Mutations in a minibinder directed at a Rotaria protein-histidine N-methyltransferase

The surface that the binder covers consists of an exposed β-strand and the helices and loops around it, on a protein-histidine N-methyltransferase from Rotaria. The binder is a 66-residue miniprotein. All structures and binding outcomes described here are computed, not measured.

Target sequence: MRLHEDAEHGRNKFDSYTSDLVPNVYEGGFKTWECSHDLVAYLSSIVSNFQEMTTVIELGCGSGLPGLELNKHRRFHVDFQDFNREVVEQTGKQLKSEEENYNNRMFFGDWGDLVNVIPSKHYDIILTSETIYNIGNYRKLVQLFDHCLKAQGVIYLAAKIYYFGVQGGVRQFEEFINKTGLFNIRVVRVIDANVKREILEIKRSTC

Starting binder sequence: MEISDIRLTRLSEDMYALAFRVNGAYVAYIISESEVREILENSRNDEEFRRNLARLLRRLFRRYRR

Structure prediction before any mutation:
Amino acid sequence: MRLHEDAEHGRNKFDSYTSDLVPNVYEGGFKTWECSHDLVAYLSSIVSNFQEMTTVIELGCGSGLPGLELNKHRRFHVDFQDFNREVVEQTGKQLKSEEENYNNRMFFGDWGDLVNVIPSKHYDIILTSETIYNIGNYRKLVQLFDHCLKAQGVIYLAAKIYYFGVQGGVRQFEEFINKTGLFNIRVVRVIDANVKREILEIKRSTC
Amino acid sequence: MEISDIRLTRLSEDMYALAFRVNGAYVAYIISESEVREILENSRNDEEFRRNLARLLRRLFRRYRR
């Protein structure tokens, strides 16, 4: 019987591409991005605002630092998603198994396919960082937001206003998501750096 | 519901990731080492083990889709 899967599938083609200049190639590797750290710091300041049994998913989780930060608190039930299975499994290794029940789920693959398996209208919080560099994926990302976010849920998205070599960024994403009419968006944190970084709060439109 | 590509990957001494493909997408659940051991102990061969694992997956998937 084999209880272990070899980790070489899918990663061999992407090992030579490690920059944010190459969209959709090795984007969810084991690197920790600055925007993930920004999001961790922001979440730490608002953790007490959330009630018991708060459901969370981190999309494009990478190292999973924002989701893992919330998972430290018993009030949160945190799921993780990334395009690469190996990335999500490595994040899973960071979970502590002191509980009798393991309630963390992991999803992997393309956002467009994940509407078929991620629960509809299930999450109180969606976390995502460094996921808006490729405008070609905006429709899939927003469709997934709309699919899985509860009516009163909130999305926290951390990103750069500009990504060198590609056309994505905060202003481009704001323009896209505003045209959908599905969500309201506001900046809740600005981080001054060589390339400015922002944290966006996104909620369903009330109408 | 069609389930394929069932994989079990050890995450730690106490945890496994039980992954599968369903509805064209991939899901993994974290399950305990003791759950895996119980299924192994209640299975007489590899085919029975895989069948029992698939039954657990179907239960978990239905539970979390509600």

In the starting model, Tyr26 and Ala28 of the binder's third strand form backbone hydrogen bonds with target Phe108 and Met106, respectively. Each trial mutates the best design so far, called the reference, and is compared with it. Mutated positions always belong to the binder, and mutations carry forward only where stated.

Trial 1. Tyrosine in place of Leu8, glutamine in place of Asn23 and phenylalanine in place of Ala28 are introduced together. Leu8, in the first strand, grazes target Leu3, and loop residue Asn23 hydrogen-bonds through its backbone to target Asn116. Ala28 rests against target Met106. Predicted binding under these mutations is severely impaired. No reliable binding arrangement emerges. A rigid ring at position 28 may obstruct strand pairing, but the three effects cannot be separated.

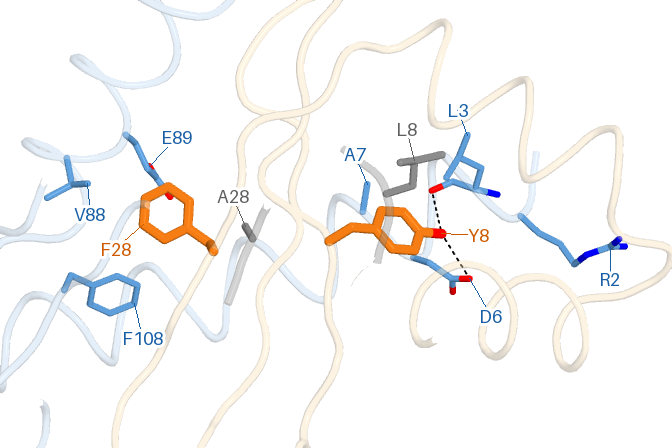
Phenylalanine in place of Ala28 and tyrosine in place of Leu8, with old side chains gray, new ones orange and target residues, including Leu3, Val88 and Phe108, blue. Throughout, dashed lines are the polar contacts of just the one model drawn; some don't hold up in repeat predictions, and the text doesn't count them.

Trial 2. The mutation is tyrosine in place of Ile30, a third-strand residue lying against target Leu95 and Tyr102. In this variant, modelled recognition of the target is poorer than in the reference. The binder's placement becomes uncertain, possibly because a site that suits a branched aliphatic group cannot easily hold a longer, polar-tipped ring.

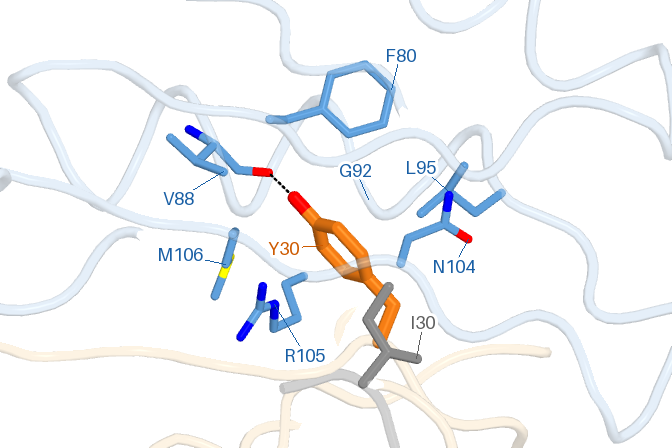
Tyrosine in place of Ile30, with target Leu95, Asn104 and Met106.

Trial 3. Lysine in place of Arg7 accompanies leucine in place of Val22. Arg7, in the first strand, touches target Glu5 and lies near the like charge of target Arg85, while second-strand Val22 brushes target Val117. When both are applied, predicted binding should persist about unchanged. The binder shifts, Leu22 settles against target Val117, and binder Tyr64 loses its backbone hydrogen bond to target Arg105. Lysine retains the positive charge, and the gains and losses may cancel.

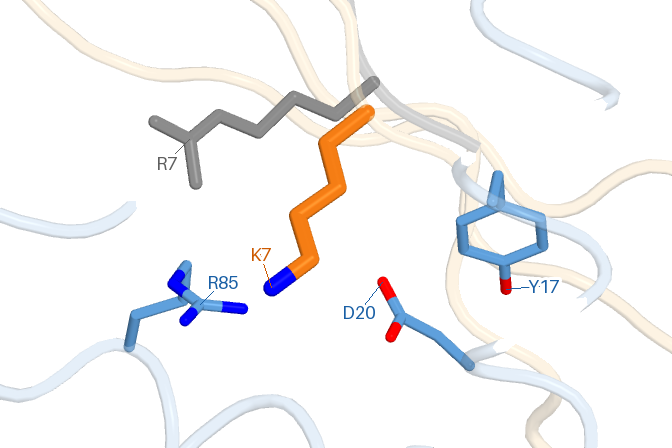
Lysine in place of Arg7, with the old binder overlaid on the new pose beside target Tyr17, Asp20 and Arg85.

Trial 4. This variant has arginine in place of Gly24, a loop residue just reaching target Asp113, and glutamine in place of Glu35, a first-helix residue without a stable contact. Its affinity for the target is estimated to be higher than that of the reference. Arg24 forms a salt bridge with target Asp113, although hydrogen bonds to target Glu89 and Asn116 are lost. The charge pair is a plausible cause, but removing the charge of Glu35 may also contribute. Both mutations enter the reference.

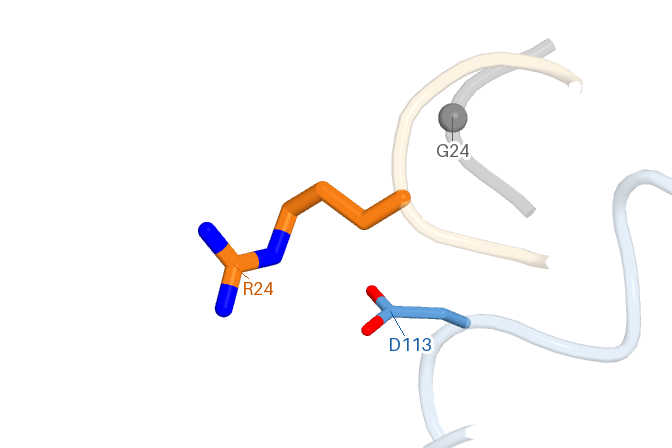
Arginine in place of Gly24, with target Asp113.

Trial 5. Tyrosine is tried in place of Ala25, which sits in the third strand against target Asp113 and Val117. The mutation is expected to weaken binding greatly. The model yields no dependable complex. Space between the strand and this target helix is probably too limited for an aromatic ring.

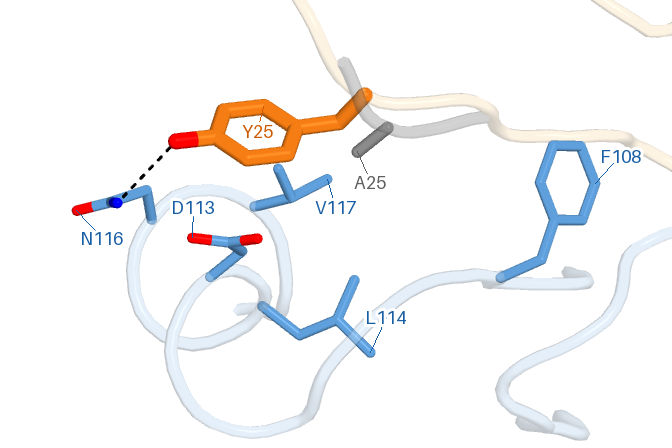
Tyrosine in place of Ala25, with target Asp113, Leu114 and Val117.

Trial 6. The mutation is tyrosine in place of Arg7, whose charge still lies near target Arg85. Computed binding under this change is preserved. The ring leans on target Arg85 and binder Thr9 regains its hydrogen bond to target Glu89. Contacts lost with target Leu3, Lys93 and Met106 may offset any relief of repulsion.

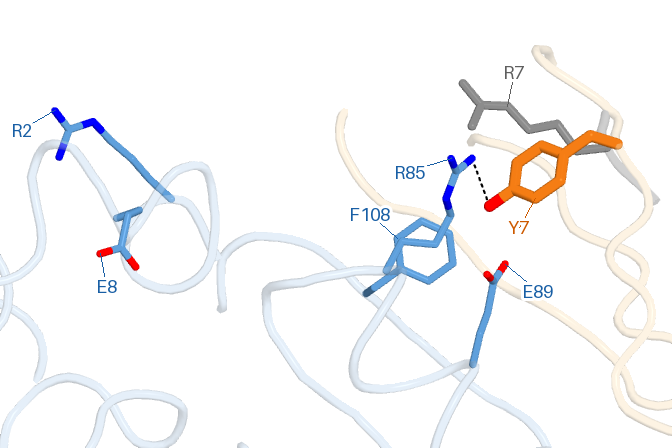
Tyrosine in place of Arg7, with target Arg85, Glu89 and Phe108.

Trial 7. Glutamate is introduced in place of Tyr29, which lies along target Arg105 from the third strand. In this variant, predicted recognition is poorer than in the reference. Glu29 still touches that arginine but forms no salt bridge. The binder shifts, bringing its own Arg63 near target Arg105 and losing the backbone hydrogen bond from its Tyr64. A broad ring appears to serve better here than an opposite charge.

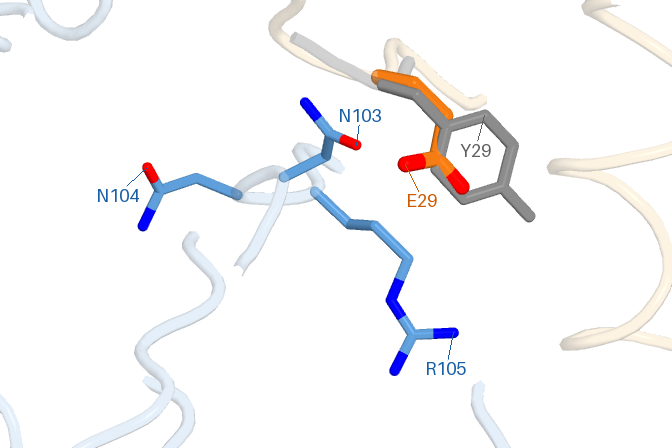
Glutamate in place of Tyr29, with target Asn103, Asn104 and Arg105.

Trial 8. The variant carries asparagine in place of Met15, a second-strand residue touching target Lys93, Leu95 and Tyr102. When this mutation is applied, modelled contact with the target should strengthen. Asn15 hydrogen-bonds to the backbone of target Gly92 and Leu95, and the binder moves, with its Ile30 gaining a backbone hydrogen bond to target Asn103. The short amide probably satisfies exposed backbone groups at the end of a target helix, as methionine cannot. This variant becomes the reference.

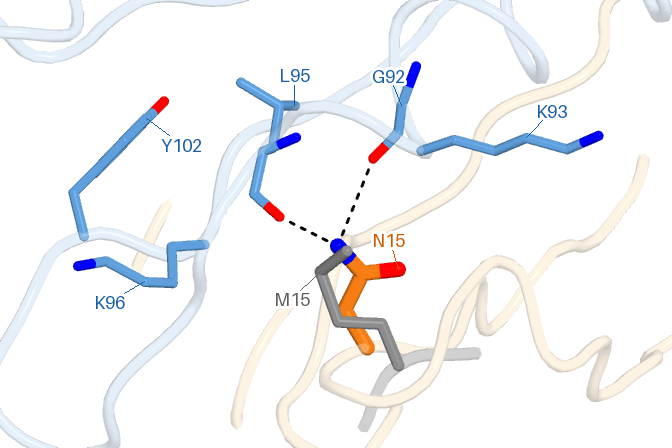
Asparagine in place of Met15, with target Gly92, Lys93 and Leu95.

Trial 9. Valine in place of Ala25, arginine in place of Ser34 and tryptophan in place of Phe61 are combined. Ala25 touches target Asp113 and Val117, first-helix Ser34 grazes target Glu99, and second-helix Phe61 has no lasting contact. The variant's affinity is estimated to be much higher than that of the reference. Val25 adds contact with target Leu114, Arg34 forms a salt bridge with target Glu99, and Trp61 reaches target Val117. Binder Gln35 also gains a hydrogen bond to target Asn103, and binder Tyr64 meets target Phe107 and Pro119. Fuller hydrophobic packing and charge pairing may both contribute, though no mutation is isolated. All three carry forward.

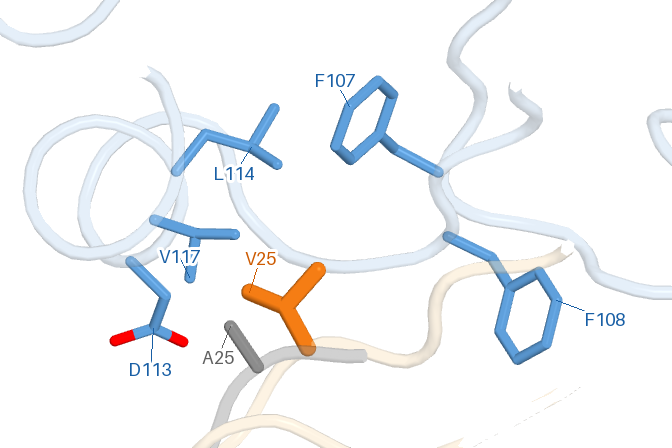
Valine in place of Ala25, with target Phe107, Asp113, Leu114 and Val117.

Trial 10. Leucine in place of Met1 accompanies tryptophan in place of Tyr64. The binder's Met1 has no stable partner, whereas Tyr64, in the second helix, touches target Arg105, Phe107, Pro119 and His122 and hydrogen-bonds to target Tyr123. The pair seems not to matter for predicted binding. Leu1 skims target Asn116. Trp64 adds contact with target Ile118 and hydrogen-bonds to target His122 instead, which suggests a roughly even exchange.

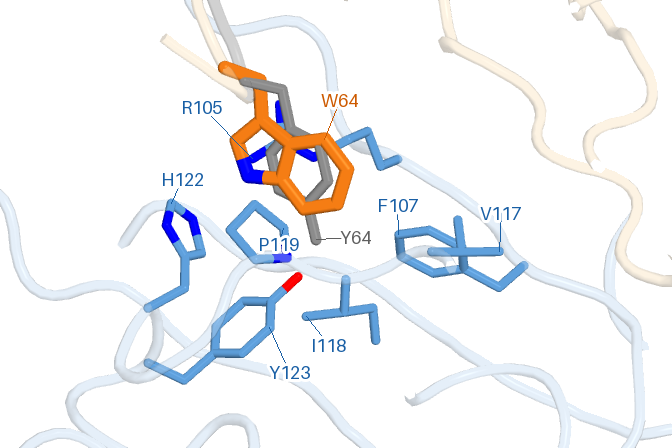
Tryptophan in place of Tyr64, with target Phe107, Ile118, His122 and Tyr123.

Trial 11. Phenylalanine in place of Tyr64 removes the hydroxyl from the ring that hydrogen-bonds to target Tyr123. This mutation is expected to improve binding. Phe64 loses that bond, keeps the other contacts and adds target Ile118. Tryptophan also reaches that isoleucine without a predicted gain, so the contact alone is an insufficient explanation. A compact, wholly nonpolar ring may simply fit this pocket better. Phe64 joins the reference.

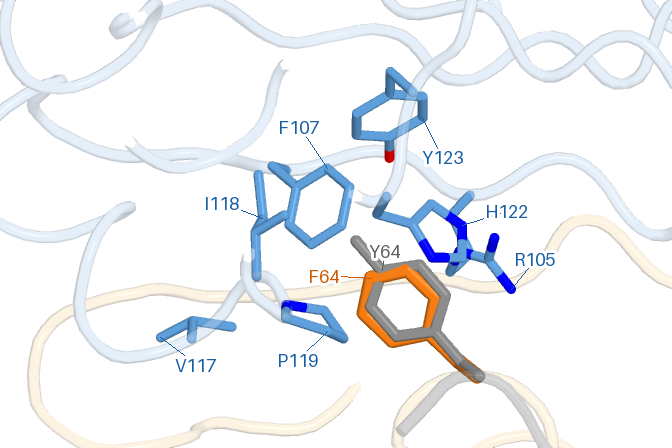
Phenylalanine in place of Tyr64, with target Phe107, Ile118, His122 and Tyr123.

Trial 12. Serine is tried in place of Glu38, a first-helix residue with no persistent target contact. Predicted binding under this mutation is preserved. The binder shifts, but Ser38 also finds no partner, consistent with a position outside the interface.

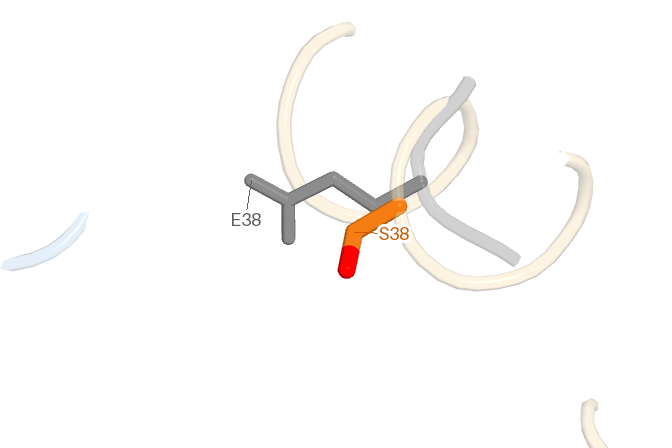
Serine in place of Glu38, with no target residue near enough to show.

Trial 13. Methionine is introduced in place of both Ala28, which pairs with the backbone of target Met106, and Leu60, which brushes target Asn103 from the second helix. In this variant, computed recognition about equals that of the reference. Met28 keeps the pairing and touches target Val88, Glu89 and Met106, while Met60 lies against target Glu100 and Asn103. A flexible chain apparently fits at position 28, although the cost of ordering two methionines may offset their added contacts.

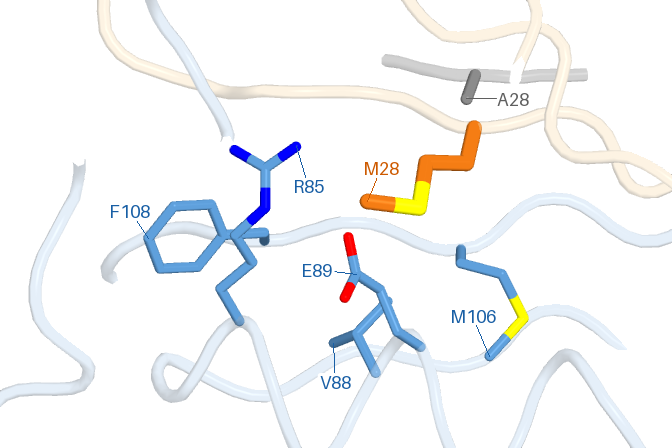
Methionine in place of Ala28, with target Val88, Glu89 and Met106.

Trial 14. The mutation is valine in place of Ile39, a first-helix residue that does not steadily engage the target. When it is applied, modelled binding should stay much the same. Val39 makes no stable contact either, and the binder presumably tolerates the slightly smaller side chain.

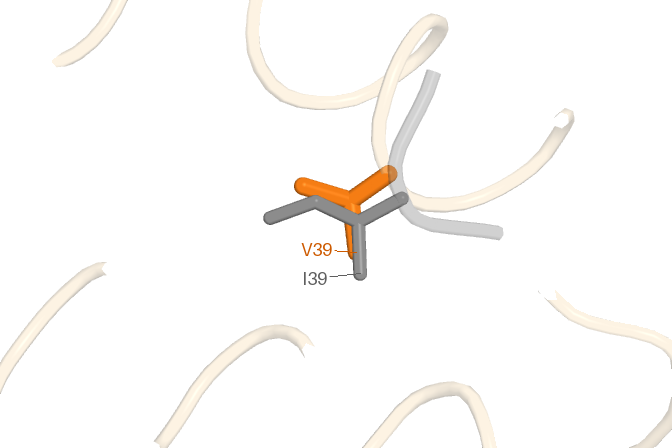
Valine in place of Ile39, with no target residue in drawing range.

Trial 15. Leucine in place of Ile3, a loop residue without a regular partner, accompanies glutamine in place of Val22, which grazes target Val117. The variant's affinity is estimated to be close to that of the reference. Binder Leu3 remains unengaged, and Gln22 rests on target Val117. As in trial 3, closer contact from position 22 appears to add little.

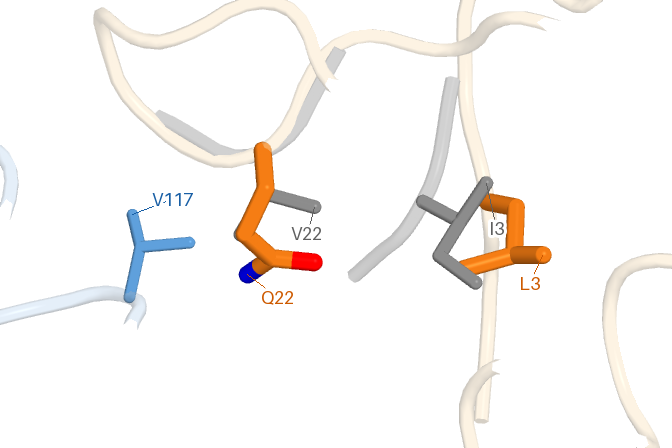
Glutamine in place of Val22 and leucine in place of Ile3, with target Val117.

Trial 16. Leucine in place of Ile3, at the same unengaged loop position, is tried alone. The change seems immaterial to computed binding. Leucine again makes no lasting contact, which suggests that trial 15 does not conceal two opposing effects.

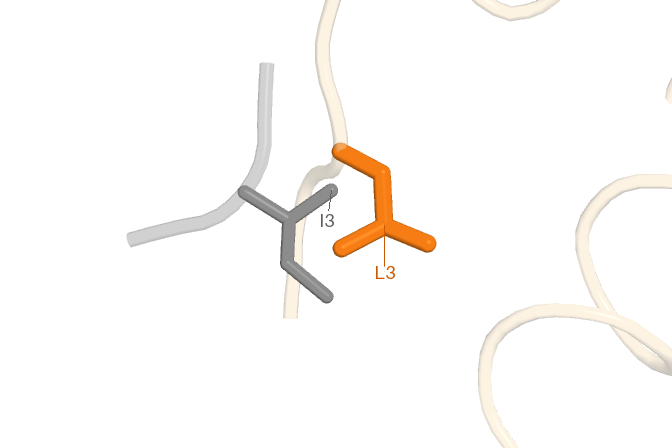
Leucine in place of Ile3, with no target residue close enough to appear.

Trial 17. Leucine in place of Ile3 is combined with serine in place of Ala19, in the second strand, and proline in place of Asp46, in the second helix. None of the old residues holds a target contact in the reference. The mutations are expected to leave binding about as it is. Only Ser19 reaches the target, lightly touching its Arg85, so these positions probably contribute little to the interface.

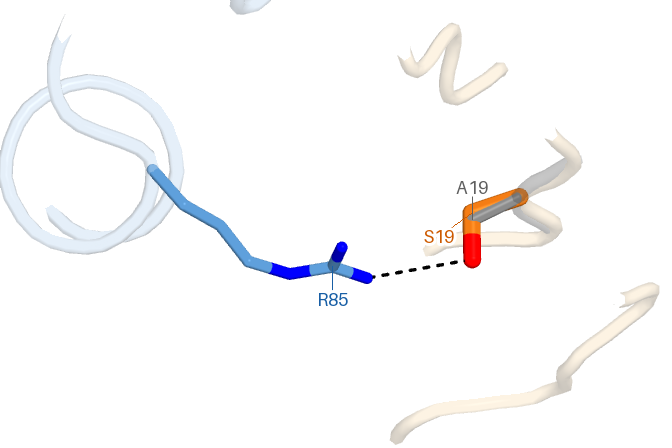
Serine in place of Ala19, with target Arg85.

Trial 18. Glutamine is introduced in place of Phe49, a second-helix residue resting on target Leu3. Predicted binding under this mutation is preserved. Gln49 gives up the contact, which implies that this peripheral packing is dispensable.

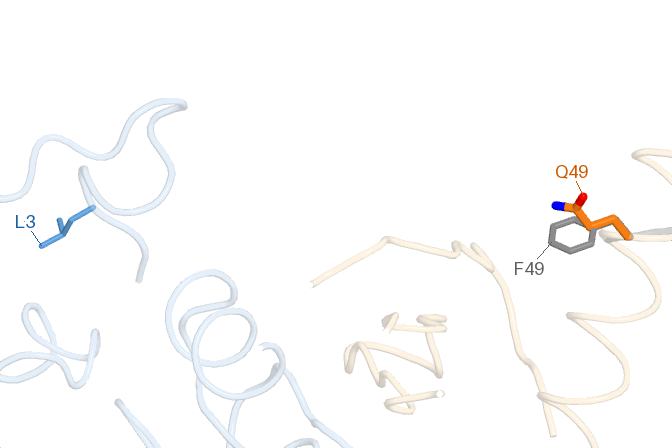
Glutamine in place of Phe49, with target Leu3.

The best design overall is the variant from trial 11, which is predicted to bind far better than the start and has a confidently modelled interface. Its new residues are Asn15, Arg24, Val25, Arg34, Gln35, Trp61 and Phe64.

Final binder sequence: MEISDIRLTRLSEDNYALAFRVNRVYVAYIISERQVREILENSRNDEEFRRNLARLLRRLWRRFRR

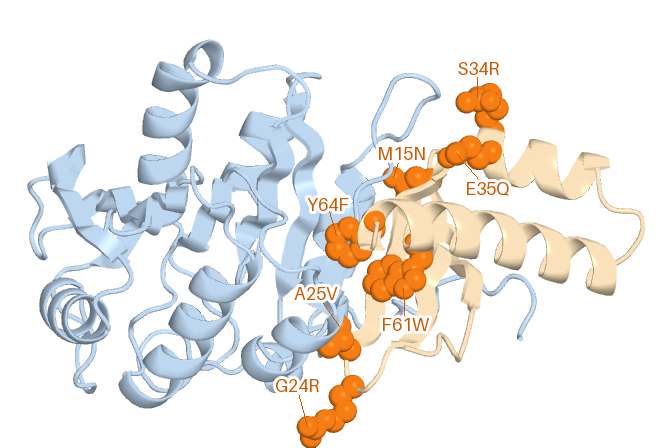
The whole final complex, with the target pale blue, the binder pale orange and side chains that differ from the start as orange spheres.

The predictions favor a binder whose third strand pairs, through positions 26, 28 and 30, with the backbone of target Phe108, Met106 and Asn104. Along that strand they favor a small aliphatic residue at 25, tyrosine over glutamate at 29 and isoleucine over tyrosine at 30, while 28 accepts alanine or methionine. The preferences shown by single favorable mutations are a short amide at binder position 15, facing the backbone of target Gly92 and Leu95, and phenylalanine at 64, among target Phe107, Ile118 and Pro119. Support comes only from combinations for arginines at 24 and 34, opposite target Asp113 and Glu99, for glutamine at 35, and for valine at 25 and tryptophan at 61, both against target Val117. Changes outside the interface or at its rim often leave predicted binding as it is. The predictions argue against tyrosine at 25 or 30, glutamate at 29 and, less certainly, a rigid ring at 28.